Tracing a minibinder's interface with THEM4

The starting design was an 83-residue helical minibinder that lay against its target, the acyl-coenzyme A thioesterase THEM4 from Psychrobacillus, mainly through its second and fifth helices.

Target sequence: MNELQYLLNQVTENASEEEITLVKDLLTSIQIKQQNATTTTYLNAVLQMDIQFEHDTCIVTFPITPLSYNTFDKPHGGIIATIMDNAMGYLVNKDLQPEGKGAVTTNMNIHYVKAATEKSLIATSSYLHKGRQTLVLECTVTQPDGKRIAHATGSFFVISPPNSSK

Starting binder sequence: SEITLEELAAQVKDTTDAHYLRALLRRAGLRGVLPEVKEIMRRFLSGEASLEEVEEVFREHLSPDLFEEFMPFAERLQEKREQ

The two are predicted to dock like this:
Amino acid sequence: MNELQYLLNQVTENASEEEITLVKDLLTSIQIKQQNATTTTYLNAVLQMDIQFEHDTCIVTFPITPLSYNTFDKPHGGIIATIMDNAMGYLVNKDLQPEGKGAVTTNMNIHYVKAATEKSLIATSSYLHKGRQTLVLECTVTQPDGKRIAHATGSFFVISPPNSSK
Amino acid sequence: SEITLEELAAQVKDTTDAHYLRALLRRAGLRGVLPEVKEIMRRFLSGEASLEEVEEVFREHLSPDLFEEFMPFAERLQEKREQ
Repeated sequence: MNELQYLLNQVTENASEEEITLVKDLLTSIQIKQQNATTTTYLNAVLQMDIQFEHDTCIVTFPITPLSYNTFDKPHGGIIATIMDNAMGYLVNKDLQPEGKGAVTTNMNIHYVKAATEKSLIATSSYLHKGRQTLVLECTVTQPDGKRIAHATGSFFVISPPNSSK
Repeated sequence: SEITLEELAAQVKDTTDAHYLRALLRRAGLRGVLPEVKEIMRRFLSGEASLEEVEEVFREHLSPDLFEEFMPFAERLQEKREQ
């Protein structure tokens, strides 16, 4: 038995149904990244993010799983922050990629308004300011029933790669 | 016939619900239960299947965590259609 198979047996031998589901989901997420190397990241695959665009918004839906739990089995604030940063970043990159540009997050301010009571969250991002070098976005996190969980603003700085053809 | 996830989700009028349905169906695909879930949702949205039939299929094929997401969503879709 190789080391990986031994570890898998040790983890799963007395695992709960929820832990078994987590292990299966993690392995499946790695496969998704392997099959889609240029269109997703390991983080996005592991968090099971579904990314959709609607006009000038980005909509990211993701499940609340044991991977994201805090000590009360609620989504960890840092995971919600990661999702909101991604929802804003996806929108920015969609607009900048055709120009050969990217952006980096420079700050994010987050308000966690209400505890989640459903099993998925939906992060919707949009622009507040779309400048040449500075982009300001907002992101709202809701549950499927429409209740608001969190709100953020974020600032991004446009990065142009070095290119003498300018 | 084989309806795509996008075509199926487009049958839901509320934009937020359509996006959520698509996300849920993709998750069902990751769990290897997409054919069964996609078909019963197709029949439900077209009026060919009742909410009771939906629940029967969900109980048969979905793990508890997926059931607890799909079933309340299907119930909300039915409530919206009745209003």

Helix 2 crossed the target's strands. Binder H19 hydrogen-bonded to target Q52, binder Y20 and A23 lay against target T61, and binder R22 and R26 formed salt bridges with target D50. The far end of this helix reached the target helix bearing D25, T28 and I32, while helix 5 met the target's E118 to S120 stretch. All structures here, and all gains, losses and ties, were computed rather than measured. Every change named below was made in the binder.

The first change, R27A, likely made the binder much looser than the starting design. The arginine had rested on target P63 and hydrogen-bonded to target S120. With alanine, no reliable pose emerged. A methyl group has neither arginine's reach nor its hydrogen-bond donors, which may explain the loss.

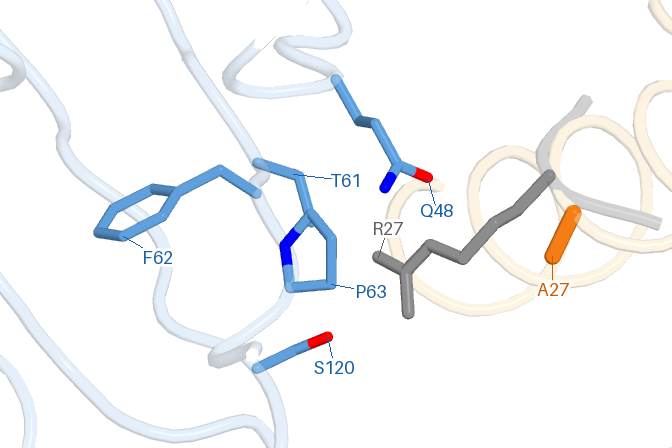
R27A laid onto the earlier design's pose near target P63 and S120, with the old side chain gray, the new one orange and target residues blue. Dashes in these pictures mark polar contacts in a single prediction; the description keeps to bonds found in a majority of the models.

Y20R was probably a much worse binder than the starting design. The tyrosine had packed against target T61, S120 and P144, and the variant could not be placed with confidence. A flexible, charged arginine was presumably a poor substitute for a flat ring on this uncharged patch.

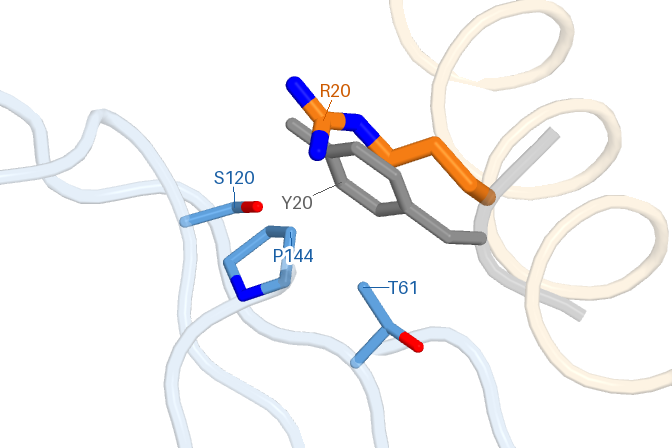
Y20R beside target T61, S120 and P144.

T15K with L21F was predicted to benefit binding, and this design became the current lead. Threonine had only rested against target E54, whereas lysine formed a salt bridge with it. Position 21 made no lasting target contact as either residue, and binder E69 lost its hydrogen bond to the backbone of target S120. The new charge pair was the most visible explanation, but the changes were never separated.

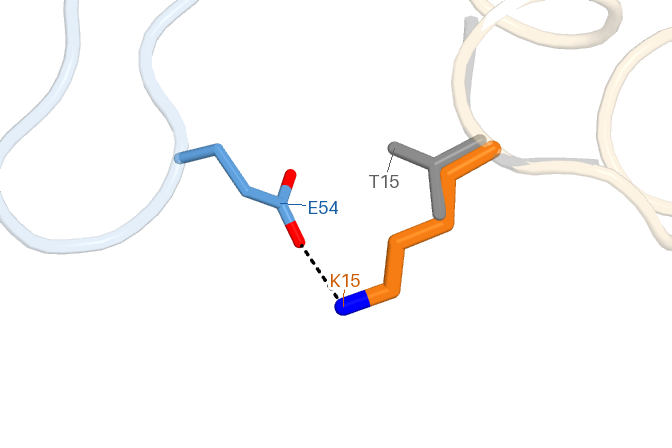
T15K beside target E54.

If tested, K15Y with R76Y should come out far behind the current lead. No dependable pose was found. Tyrosine could not reproduce the lysine's salt bridge to target E54, while R76 had only grazed target P144 and D145 in the lead. Both changes traded a positive charge for a bulky ring, and either could have been responsible.

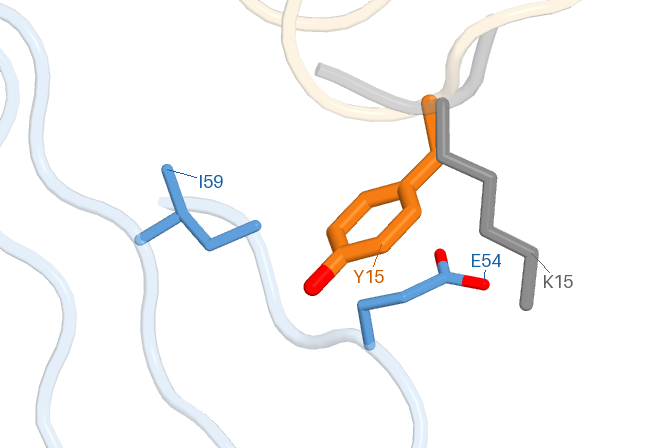
K15Y near target E54 and I59.

L30R yielded a binder expected to grip the target more firmly, and it became the current lead. Leucine had touched only target I32. Arginine packed along target T28, I32 and Q48, and hydrogen-bonded to target S29 and the backbone of D25 and A45. A long side chain with a positive tip apparently suited a site where a nonpolar patch bordered exposed oxygen atoms.

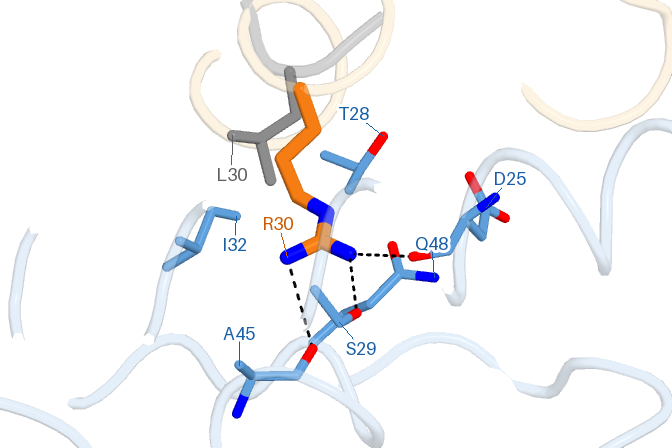
L30R among target D25, T28, S29, I32, A45 and Q48.

R30P with R31M was predicted to disfavor binding relative to the current lead. Neither new residue held a steady contact, so R30's interactions and R31's salt bridge to target D25 vanished together. Binder R22 also lost its salt bridge, and new contacts from binder Y20 and R76 evidently did not compensate. Proline may additionally have disturbed the helix, since it lacks a backbone amide hydrogen.

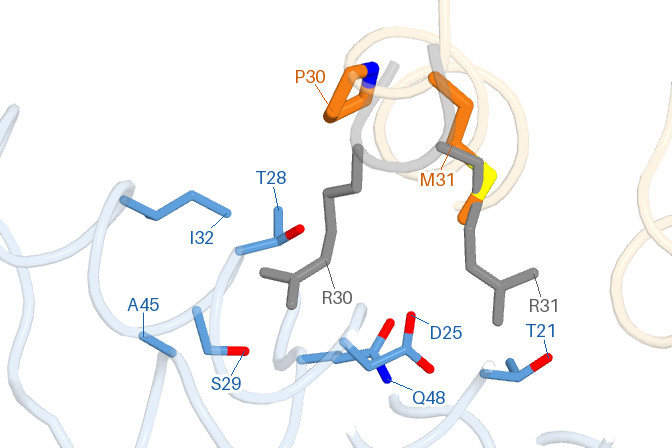
R30P and R31M near target D25, T28, S29 and I32.

T16F with P72M likely made the binder tighter, and both were carried into the current lead. Neither original residue had steadily touched the target. Now F16 packed against target I122 and P144, and M72 against target E118 and P144. Binder Y20 also reached target I122, and binder R76 paired with target E118, although binder E68's salt bridge to target K119 gave way to simple packing. Covering the nonpolar surface around target P144 plausibly drove the gain, though the credit could not be divided.

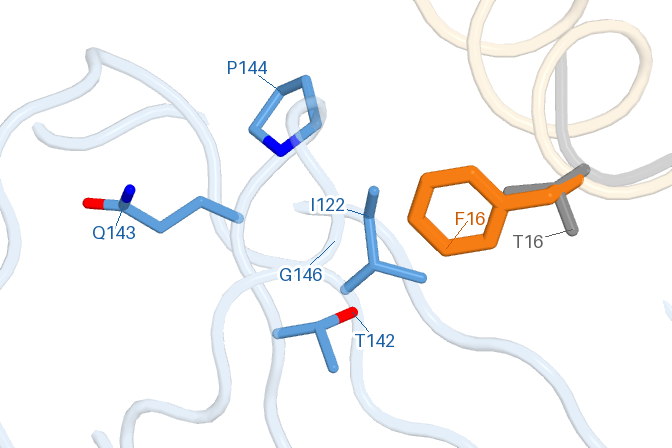
T16F beside target I122 and P144.

Y20N with M72Y was probably a much worse binder than the current lead. The smaller asparagine kept target I122 but lost S120 and P144. Y72 hydrogen-bonded to target E118 but also left P144, and binder R76 lost its salt bridge as binder E68 regained one. Both changes thus withdrew from the same target proline. Together with Y20R, this suggested that position 20 needed its ring, though M72Y may have shared the blame.

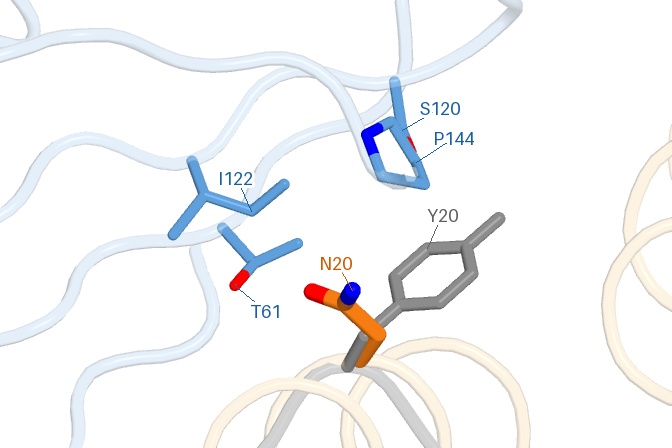
Y20N near target T61, S120, I122 and P144.

F16I with E69H was predicted to be strongly detrimental compared with the current lead. Isoleucine only brushed target I59 and I122, giving up the phenylalanine's packing on P144. Histidine retained the glutamate's contact with target K119 and hydrogen bond to S120, but binder M72 slipped off target P144. This design alone could not show which change mattered.

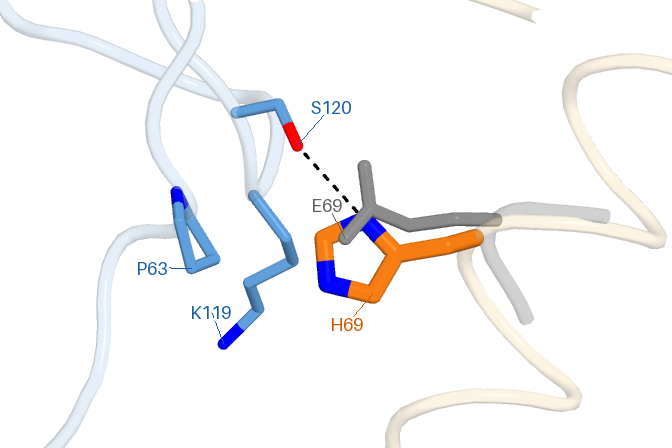
E69H, made alongside F16I, near target P63, K119 and S120.

E69H on its own should also fall far behind the current lead if tested. Restoring F16 therefore offered no rescue, and the cost of F16I remained unknown. The local contacts did not explain the drop, because histidine again touched target K119 and hydrogen-bonded to S120. Losing a negative charge beside that lysine may have mattered. So may a shift in the interface, since binder M72 again left target P144 and binder R22 lost its salt bridge.

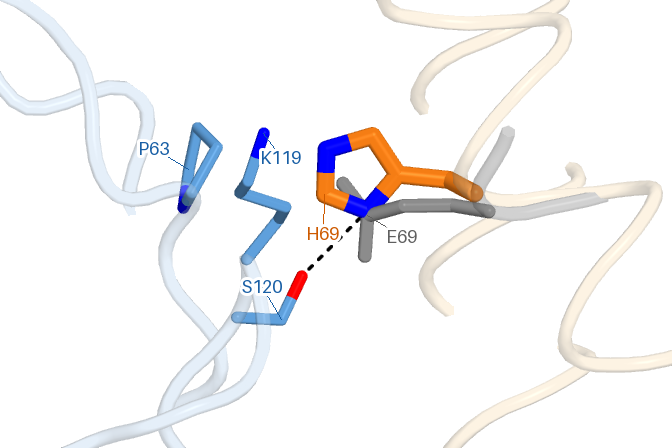
E69H alone, near target P63, K119 and S120.

R22Y gave a binder expected to hold the target about as firmly as the current lead, and it was not kept. Tyrosine preserved the packing on target Q52 but gave up the salt bridge to D50, and binder Y20 lost touch with target I122. The bridge seemed dispensable, perhaps because binder R26 also paired with that aspartate.

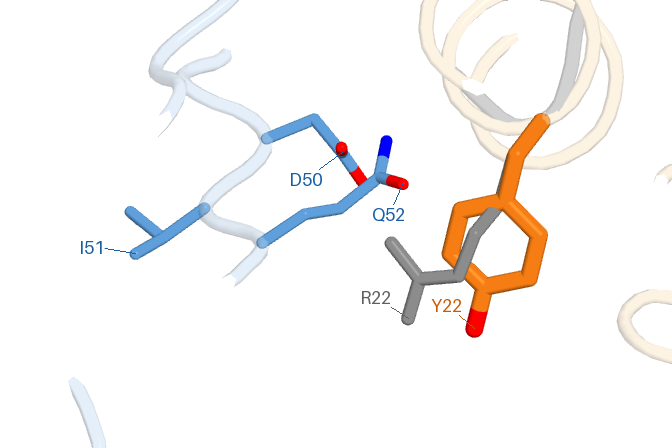
R22Y beside target D50, I51 and Q52.

R27N was predicted to disfavor binding heavily relative to the current lead. Asparagine made only glancing contact with target Q48 and P63 and lost the hydrogen bond to S120. Binder M72 and P64 also came away from target P144 and E17, respectively. Polarity alone was apparently insufficient: like alanine, asparagine lacked arginine's length and charge.

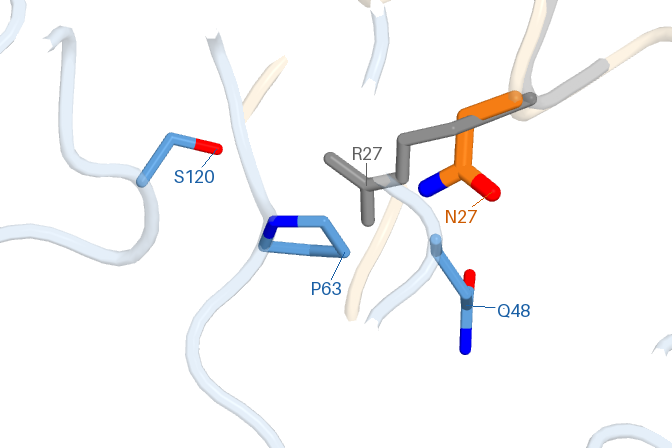
R27N near target Q48, P63 and S120.

R27I with E69Q likely made the binder far looser than the current lead. Isoleucine still packed on target P63 but could not hydrogen-bond to S120. Glutamine kept the glutamate's contacts with target K119 and S120 while dropping its charge. Once more, binder M72 left target P144 and binder R22 lost its salt bridge. The result fitted a need for both R27 and an acid at position 69, without isolating either.

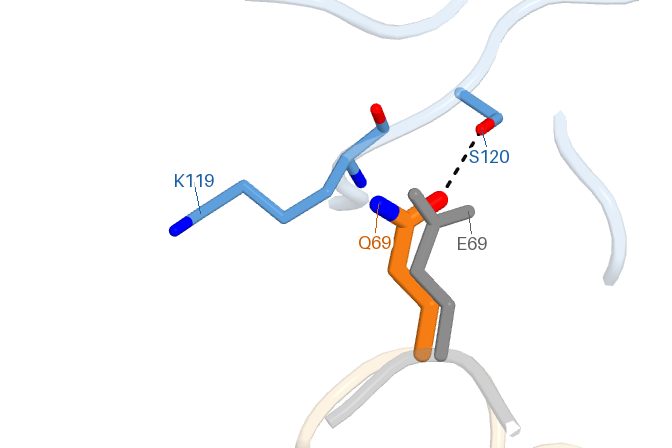
E69Q beside target K119 and S120.

R30K with P64K was probably neutral for binding, and the current lead stayed in place. Lysine at position 30 retained only the packing on target I32, while K64 scarcely reached target E17, where proline had packed. Binder R22 traded its salt bridge for a hydrogen bond to target Q52. So little cost for so many lost contacts suggested that length and positive charge at position 30 mattered more than arginine's particular hydrogen bonds, unless P64K masked a loss.

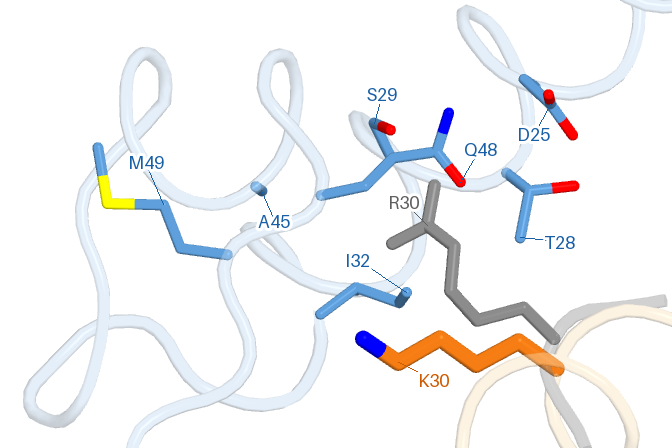
R30K near target T28, S29, I32, A45 and Q48.

R26Y with P64I was likely neutral for binding as well, and was not carried forward. Tyrosine lay against target D50 in place of the arginine's salt bridge, and isoleucine lost the proline's contact with target E17. Binder E68 also left target K119. As with R22Y, one of the arginines facing target D50 seemed replaceable, though the two were never replaced together.

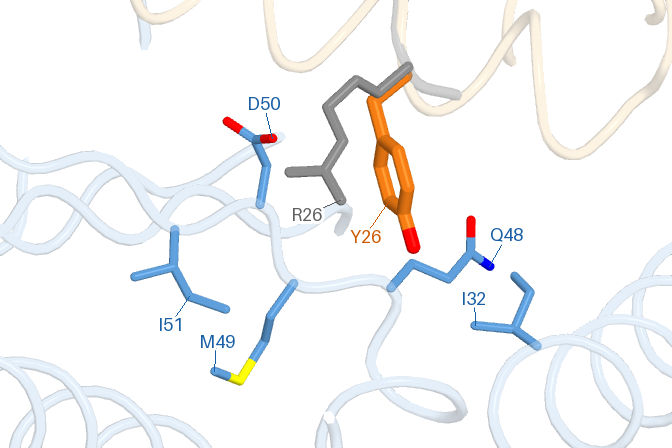
R26Y near target Q48, M49 and D50.

The best design overall carried T15K, T16F, L21F, L30R and P72M. It had a confidently modelled interface and was predicted to bind far better than the start.

Final binder sequence: SEITLEELAAQVKDKFDAHYFRALLRRAGRRGVLPEVKEIMRRFLSGEASLEEVEEVFREHLSPDLFEEFMMFAERLQEKREQ

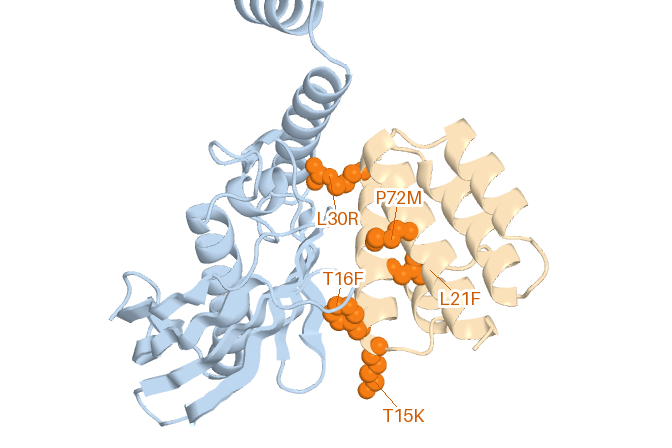
The final complex, with the target pale blue, the binder pale orange and side chains that differ from the start shown as orange spheres.

For this target, the predictions favored a binder with arginine at 27, spanning target P63 and S120, and glutamate at 69, beside target K119 and S120. They favored tyrosine at 20, together with phenylalanine at 16 and methionine at 72, to cover the surface around target I122 and P144. A long, positive side chain suited position 30 near target I32, and lysine at 15 facing target E54 appeared helpful, though it was never tested alone. Binder H19 and R31 also contacted the target, but their individual worth was not established. Positions 22, 26 and 64 looked tolerant.

The predictions argued against short or uncharged residues at 27, arginine or asparagine at 20, removing the acid at 69, and stripping the arginines from 30 and 31 together. Changes that pulled the binder away from target P144 also repeatedly accompanied large predicted losses.